Editing a nanobody against an SCP2 domain-containing protein

The starting design is a nanobody modelled against an SCP2 domain-containing protein from Akanthomyces muscarius, with all three binding loops (CDRs) resting on a patch of helices and loops.

Target sequence: MSSQNTDQADSSQALKCVESRLANEEDRTALISRINAVIAFNIGSESWSVDLKQTGTISKPASESRDMTITVSDEDFMKIHNKKLNAQMAGMQGKLKFDPKDMGLLHKVAYLW

Starting nanobody: QVQLQESGGGLVQAGGSLRLSCAASGSISSLFFVGWYRQAPGKLRELVAAIFINGRTYYADSVKGRFTISRDNAKNTVYLQMNSLKAEDTAVYYCNAIPNVDPPGEDYWGQGTQVTVSS

Backbone model:
């Protein structure tokens, strides 16, 4: 991809945010305790997963052993991260996609944003 | 803070019906999500039905066509109508609510109501 990609930031802002959280040992440990799940993210054309069950590490490509998948644009991920968009409302608006059976787990993912 | 109280459980013969109620101490129109979970002895708690703030509903495959969730905003109550009950529906049923606030904070749980389906 083209210049669209260098795109700049979009392709990696969400991933960078999650990597930053995992680099801090206290955050990583708390996230594992609070979420206790493997979360796969589809961010634009990018796909990866974060293991918040055991290892506190990111897998790219996304792990097949995932507990849920969240699909959201990098822009909308960053709006949620920056508290400019509520994740629950993003789900209602179709900006954030997930399987409704995983609503309880999505609620816990709030600790990650 | 919202308090949730379930009622309507009991003993019923297979094929029968029960209607569970989840009464909230505050306005349910401010809740993003109200879900009914159930847990049988030795099993994990599972979501069986839910209603979202926009009125959309969810049903687990095991209860589709038999259970109906609804809400009455004036009474601050969410109902689960359970028809054609089967022995495998025996469980403690819990009401769960997620508030429509940002950030959402902790969700709320009722204390549960026992449903026992006899053959």
């Amino acid at each position: 991809m083209s210049s669209q990609n260098t795109d700049q930031a979009d392709s990696s802002q969400a991933l960078k945010c999650v990597e930053s959280r995992l680099a801090n040992e206290e955050d990583r440990t708390a996230l594992i305790s609070r979420i206790n799940a493997v979360i796969a993210f589809n961010i634009g054309s990018e796909s990866w997963s974060v293991d918040l069950k055991q290892t506190g590490t990111i897998s790219k490509p996304a792990s097949e052993s995932r507990d849920m998948t969240i699909t959201v644009s990098d822009e909308d991920f960053m709006k949620i991260h920056n508290k400019k968009l509520n994740a629950q409302m993003a789900g209602m608006q179709g900006k954030l996609k997930f399987d409704p059976k995983d609503m309880g787990l999505l609620h816990k993912v709030a600790y990650l944003w | 803070q919202v308090q949730l109280q379930e009622s309507g459980g009991g003993l019923v013969q297979a094929g029968g019906s029960l209607r569970l109620s989840c009464a909230a101490s505050g306005s349910i129109s401010s809740l993003f999500f109200v879900g009914w979970y159930r847990q049988a002895p030795g099993k994990l708690r599972e979501l069986v039905a839910a209603i979202f703030i926009n009125g959309r509903t969810y049903y687990a495959d095991s209860v589709k066509g038999r259970f109906t969730i609804s809400r009455d905003n004036a009474k601050n109550t969410v109902y689960l109508q359970m028809n054609s009950l089967k022995a495998e529906d025996t469980a403690v049923y819990y009401c769960n609510a997620i508030p429509n606030v940002d950030p959402p904070g902790e969700d709320y749980w009722g204390q549960g109501t026992q449903v026992t389906v006899s053959s």

The structures are computed rather than measured, so every effect on binding is a prediction. Residues are numbered sequentially along each chain, without an antibody numbering scheme.

The binder's Phe32, Phe33, Phe52 and Ile98 gather around target Met103, while its Phe32, Phe52 and Asn54 meet target Met92. Binder Tyr58 and the framework residue Leu47 lie against the target's Pro100–Lys101 loop. In CDR3, Asp102 hydrogen-bonds to target Asn86, and the Gly105 backbone to target His107. Each round edits the best binder so far, called the reference.

Problem 1. What does P104Y, in CDR3, do to predicted affinity?

Solution. It falls sharply. Binder Pro104 rests against target His107 and Ala110, whereas the tyrosine variant has no reliable placement. The loop may need proline's rigidity, or lack room for a large ring.

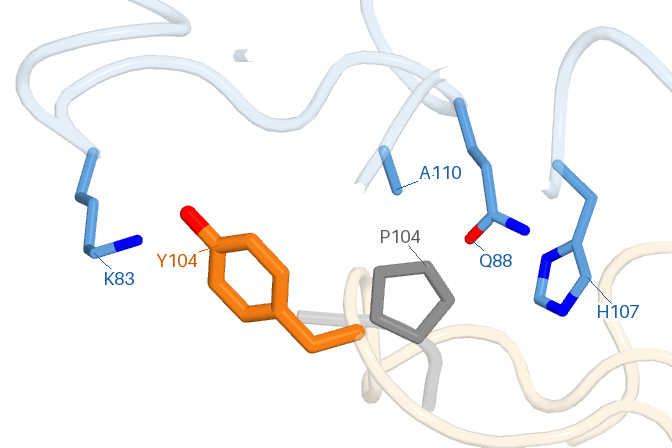
P104Y overlaid on the earlier pose near target His107 and Ala110, with the old side chain gray, the new one orange and target residues blue. Throughout, dashed lines are the polar contacts of just the one model drawn; only those that persist from model to model count as bonds in the text.

Problem 2. How does N54W+Y58N+V101I, spanning CDR2 and CDR3, fare?

Solution. It comes out far behind in the prediction. In the reference, binder Asn54 meets target Met92, binder Tyr58 covers target Pro100 and Lys101, and binder Val101 grazes target Asn86 and Gln88. The variant cannot be docked convincingly. Losing the tyrosine ring is a plausible cause, but the edits are not separated.

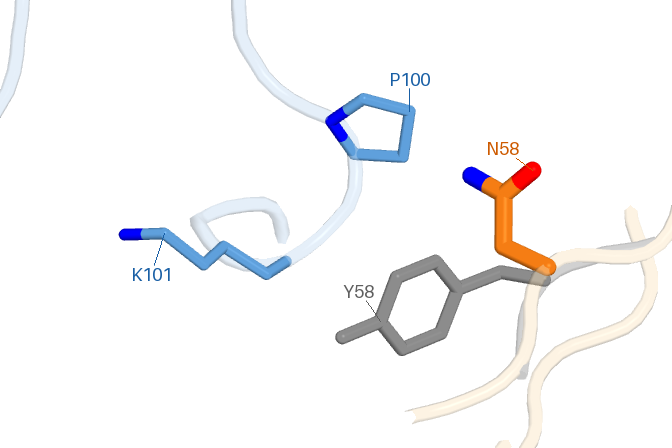
Y58N overlaid on the earlier pose beside target Pro100 and Lys101.

Problem 3. What follows from I53M in CDR2?

Solution. The edit is predicted to be neutral. Methionine settles against target Met92, which isoleucine only brushes, but the closer contact brings no evident benefit. The starting design remains the reference.

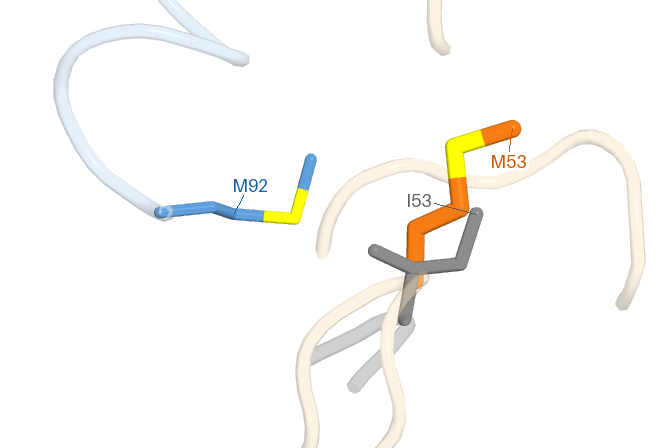
I53M beside target Met92.

Problem 4. How does N54W+I98H+V101I, spanning CDR2 and CDR3, fare?

Solution. Predicted affinity rises greatly, and this becomes the reference. Binder Trp54 covers target Gly91 as well as Met92. Binder His98 keeps isoleucine's contacts with target Met103 and His107 and adds a hydrogen bond to the latter. Binder Ile101 fits against target Ala87, Gln88, Met103 and Leu106, where valine hardly reached the surface.

The pose also shifts. Binder Phe32 and Phe52 gain target Phe98, with the former leaving target Met92, and binder Pro104 trades target His107 for Tyr111. More buried nonpolar surface and the new hydrogen bond could both help, though no edit can be credited alone. Since round 2 shares N54W+V101I, the contrast lies in keeping Tyr58, gaining His98, or both.

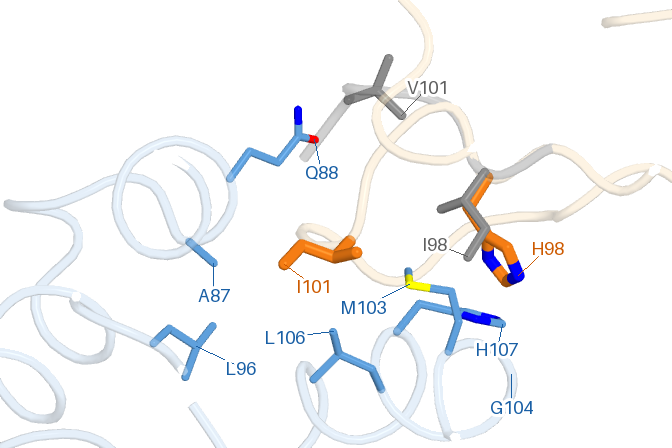
V101I and I98H near target Ala87, Gln88, Met103, Leu106 and His107, with the old binder overlaid on the new pose.

Problem 5. What is the effect of F32L+I101L+P104S, in CDR1 and CDR3?

Solution. The set is predicted to be deleterious and is dropped. Binder Leu32 loses target Phe98, and binder Leu101 loses target Met103 while gaining a backbone hydrogen bond to target Gln88. Binder Ser104 only skims target Tyr111, leaving binder Pro103 to cover target Ala110 and Tyr111. The backbone hydrogen bond to target His107 passes from binder Gly105 to Asp102. These rearrangements apparently fail to repay the lost packing.

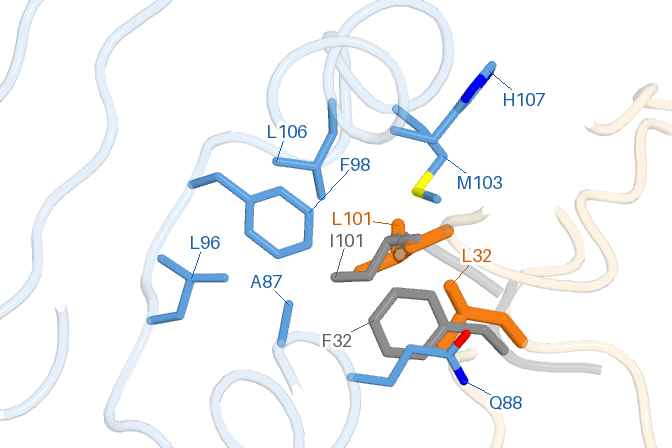
I101L and F32L among target Ala87, Gln88, Phe98, Met103 and Leu106.

Problem 6. What does the CDR2 edit I53M do in the present reference?

Solution. It is predicted to be beneficial and is carried forward. Isoleucine here lies against target Met92, while methionine just grazes target Gln88, so the contacts do not explain the gain. Comparison with round 3 shows that an edit's value can depend on the rest of the binder.

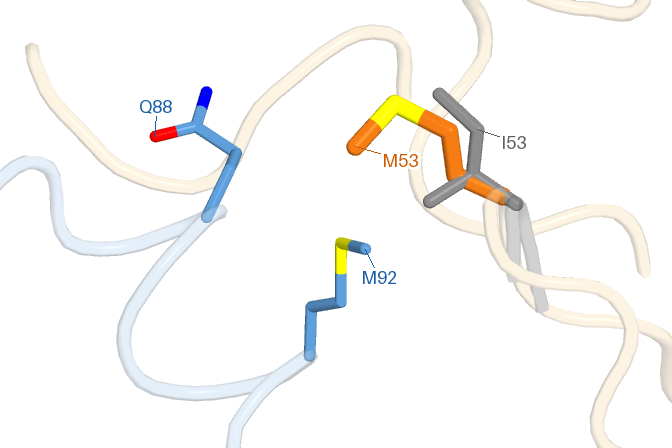
I53M with target Gln88 and Met92.

Problem 7. Where does F52A, in CDR2, leave the design?

Solution. It ends up far behind in the prediction. Binder Phe52 presses on Phe98 and Pro100 in a target loop, and with alanine no dependable pose emerges. A methyl group probably cannot span the gap to those rings.

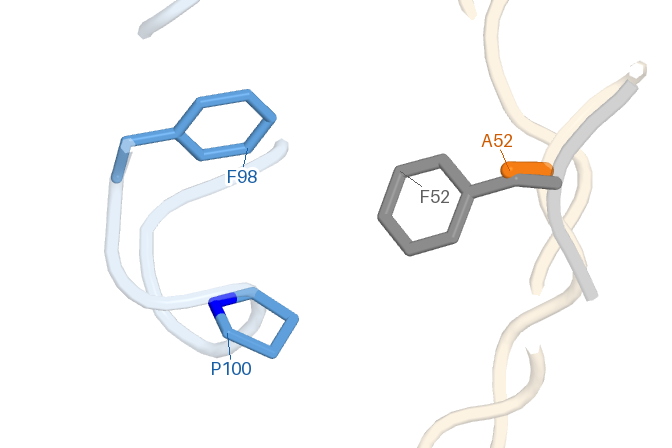
F52A facing target Phe98 and Pro100.

Problem 8. How does predicted affinity respond to D102W in CDR3?

Solution. It falls steeply. Tryptophan keeps aspartate's contact with target Ala110 and reaches target Trp113, and binder His98 regains a hydrogen bond to target His107. However, binder Ile101 loses target Leu106. The bulky ring may disturb neighbouring packing, although the contacts alone hardly account for so large a loss.

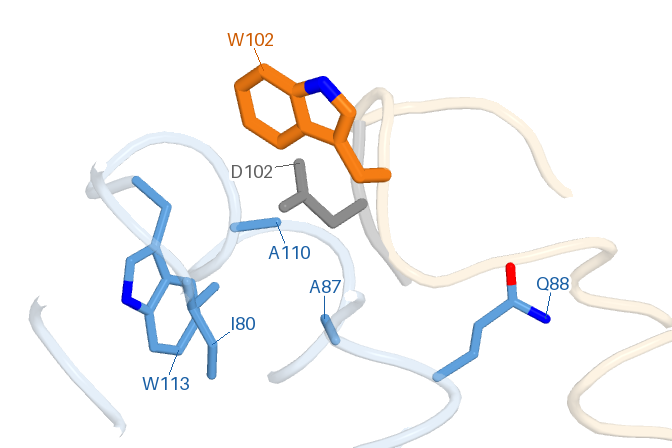
D102W near target Ala87, Gln88, Ala110 and Trp113.

Problem 9. What comes of F33P+N100I+P104L, in CDR1 and CDR3?

Solution. The combination is predicted to be strongly deleterious. In the reference, binder Phe33 meets target Met103, binder Asn100 meets target Gln88, and binder Pro104 meets target Ala110 and Tyr111. The variant's position is uncertain. Adding one proline and removing another could reshape both loops, but the blame cannot be assigned.

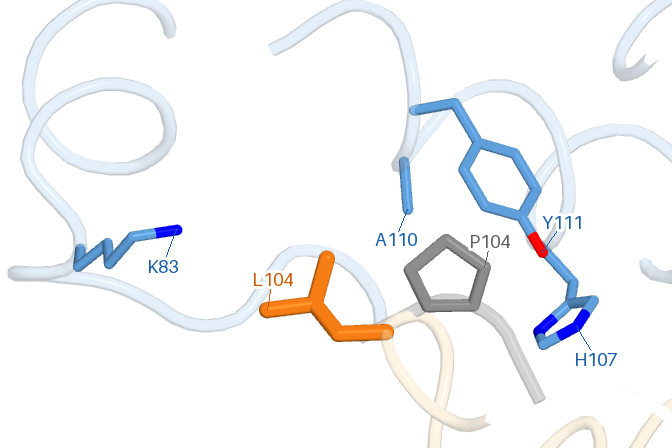
P104L near target His107, Ala110 and Tyr111.

Problem 10. How does F33Y, in CDR1, compare with the reference?

Solution. It comes out far behind in the prediction. Binder Phe33 leans on target Met103, and adding a single hydroxyl leaves no trustworthy pose. That polar group may be crowded, or buried without a hydrogen-bond partner.

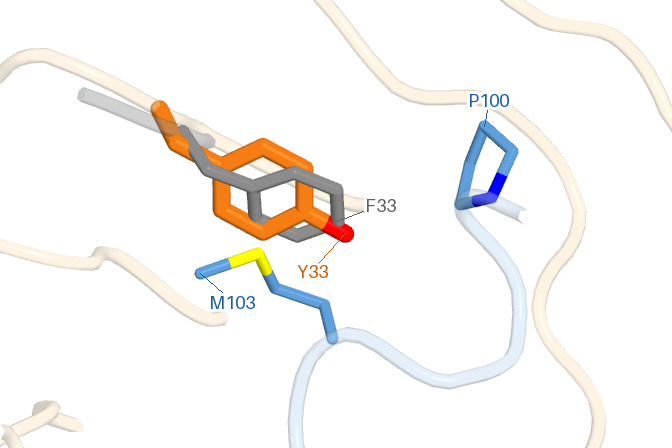
F33Y overlaid on the earlier pose by target Pro100 and Met103.

Problem 11. What happens with Y58N+H98I+I101V, across CDR2 and CDR3?

Solution. Predicted affinity falls heavily. In the reference, binder Tyr58 covers target Pro100 and Lys101, binder His98 meets target Met103 and His107, and binder Ile101 meets target Ala87, Gln88 and Leu106. The variant finds no convincing fit. Y58N is shared with round 2, which casts suspicion on it without isolating it.

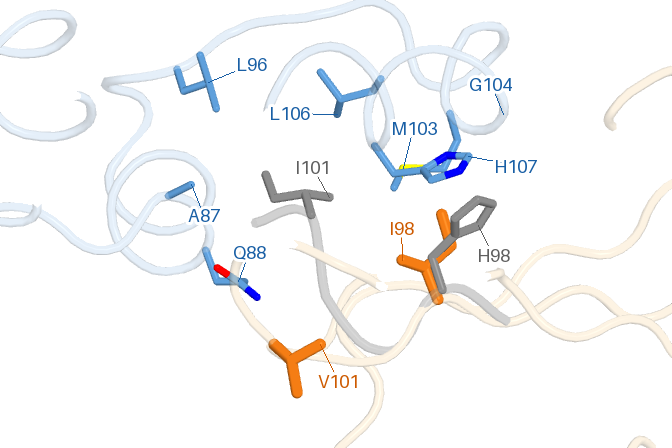
I101V and H98I overlaid on the earlier pose near target Ala87, Gln88, Met103 and His107.

Problem 12. What does F52M do in CDR2?

Solution. It is predicted to be highly deleterious. With the binder's ring gone from target Phe98 and Pro100, the complex cannot be modelled with confidence. Methionine is sizeable and hydrophobic, so the site seems to need a flat, rigid face as well.

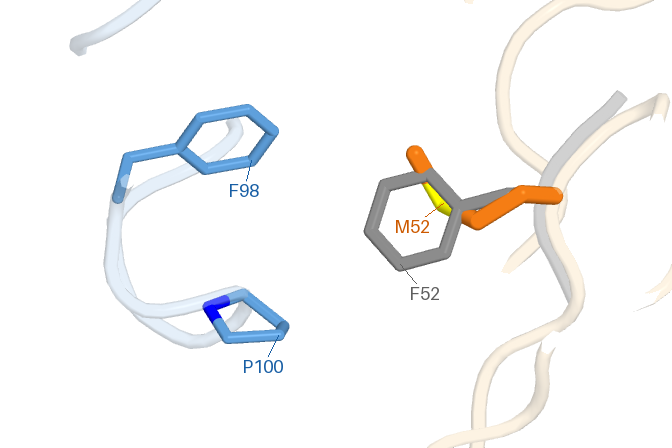
F52M overlaid on the earlier pose by target Phe98 and Pro100.

Problem 13. How does H98L, in CDR3, turn out?

Solution. Predicted affinity falls sharply. Binder His98 sits against target Met103 and His107, and the leucine variant has no settled pose. Histidine offers both a flat surface and hydrogen bonding, which may suit this partly polar spot better than a branched hydrocarbon does.

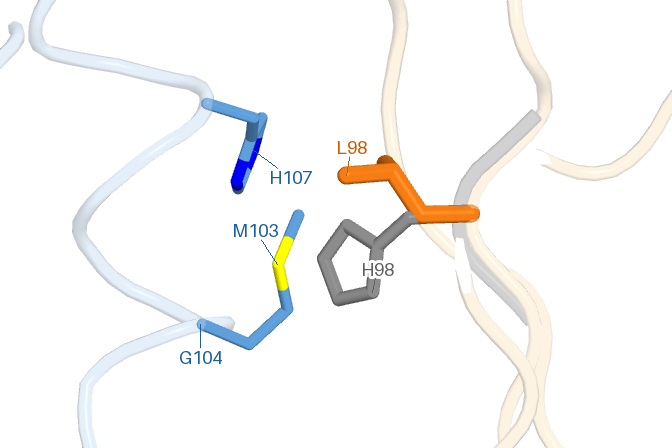
H98L overlaid on the earlier pose by target Met103, Gly104 and His107.

Problem 14. What is the effect of P103E in CDR3?

Solution. The variant comes out ahead in the prediction and becomes the reference. Proline only brushes target Ala110, and glutamate only brushes target His107 and Ala110. The larger change is next door: binder Asp102 leaves target Ala110, meets target Asn86 and hydrogen-bonds to the backbone of target Ala87 and Gln88. Removing proline's constraint may let the loop present that aspartate better.

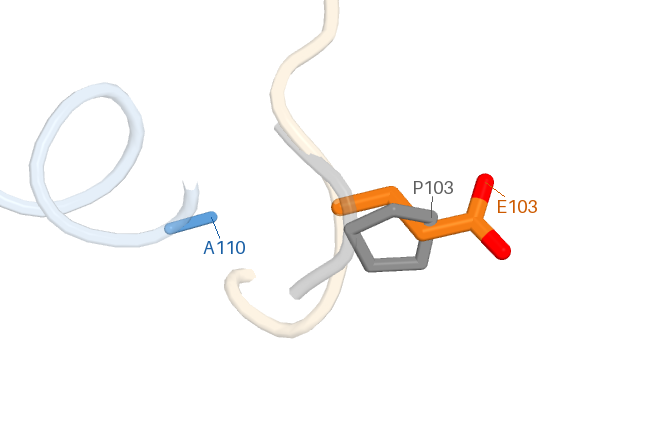
P103E beside target Ala110.

Problem 15. What does the CDR3 edit I101V do alone?

Solution. It is predicted to be neutral, and isoleucine stays. Both side chains contact target Ala87, Gln88 and His107, with valine exchanging target Leu106 for Met103. Either seems adequate here, which suggests that the loss in round 11 owes more to the other edits.

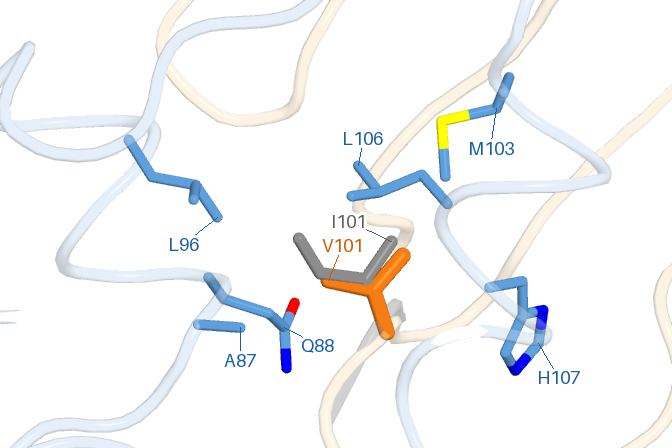
I101V among target Ala87, Gln88, Met103, Leu106 and His107.

Problem 16. How does the design respond to F52R in CDR2?

Solution. It lands far behind in the prediction. Arginine puts a flexible, charged chain where phenylalanine meets the nonpolar target residues Phe98 and Pro100, and no credible pose results. Alongside alanine and methionine, this points to a need for the aromatic ring.

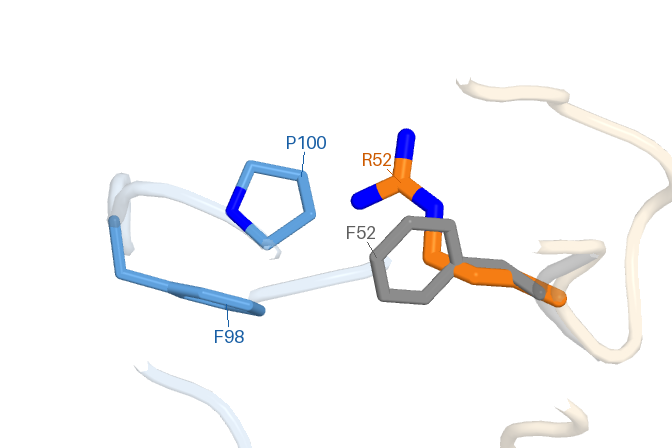
F52R overlaid on the earlier pose by target Phe98 and Pro100.

Problem 17. What follows from F32Y in CDR1?

Solution. Predicted affinity holds about level, and the reference stands. Tyrosine keeps phenylalanine's contacts with target Gln88, Phe98 and Met103, while binder Tyr58 picks up target Lys101. Unlike binder position 33, this site appears to have room for a hydroxyl.

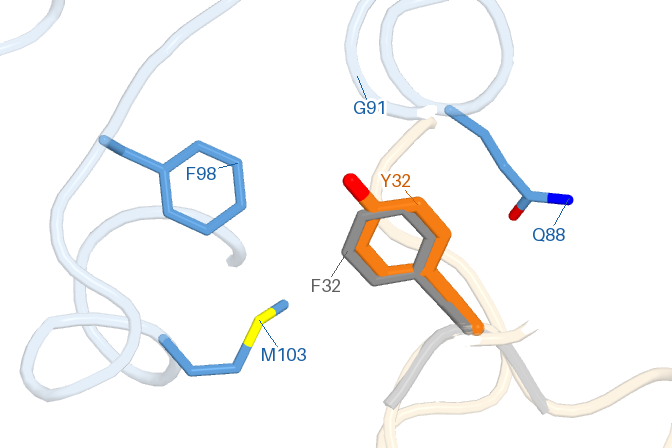
F32Y among target Gln88, Gly91, Phe98 and Met103.

Problem 18. Where does H98G, in CDR3, leave predicted affinity?

Solution. It falls a long way. Glycine makes no lasting contact where histidine meets target Met103 and His107. The pose shifts, taking binder Phe32 off target Met103 and binder Leu47 off target Pro100 and Lys101. The histidine therefore seems to help seat the wider interface.

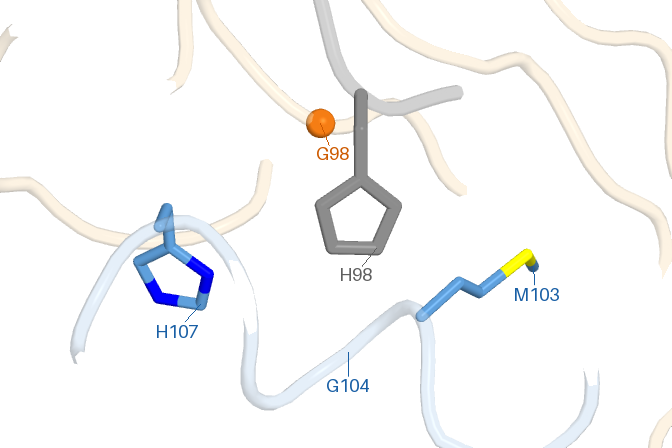
H98G beside target Met103, Gly104 and His107.

The best design is the reference from round 14, carrying I53M+N54W+I98H+V101I+P103E. It comes out far ahead of the start in the prediction, and its interface is modelled with confidence.

Final nanobody: QVQLQESGGGLVQAGGSLRLSCAASGSISSLFFVGWYRQAPGKLRELVAAIFMWGRTYYADSVKGRFTISRDNAKNTVYLQMNSLKAEDTAVYYCNAHPNIDEPGEDYWGQGTQVTVSS

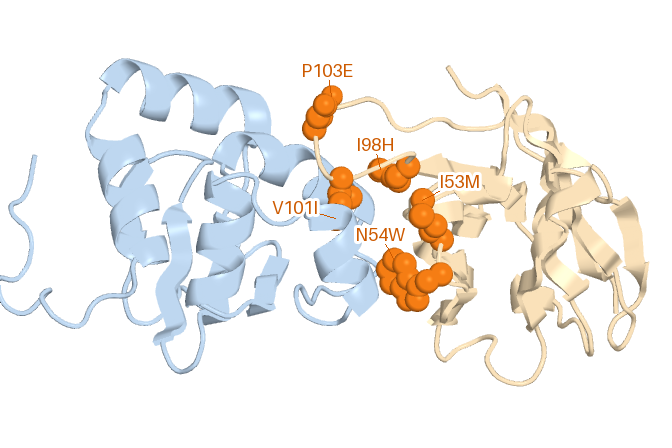
The final complex, with the target pale blue, the binder pale orange and side chains that differ from the start as orange spheres.

Against this target, the predictions favor aromatic rings around its Phe98, Pro100 and Met103. That means phenylalanine at binder positions 33 and 52, phenylalanine or tyrosine at 32, and probably tyrosine at 58, with binder Leu47 alongside. They also favor histidine at binder position 98, facing target Met103 and His107, and isoleucine or valine at binder position 101, facing target Ala87 and Gln88. Binder Trp54 covers target Gly91 and Met92, though it is never tested alone, and binder Met53 helps only in the remodelled interface.

Further along CDR3, the predictions favor Asp102 reaching the target backbone, glutamate over proline at 103, a retained Pro104 against target Ala110 and Tyr111, and a backbone hydrogen bond from binder Gly105 to target His107. They argue against removing the binder's ring at 52, adding a hydroxyl at 33, using leucine or glycine at 98, and placing bulky aromatics at 102 or 104.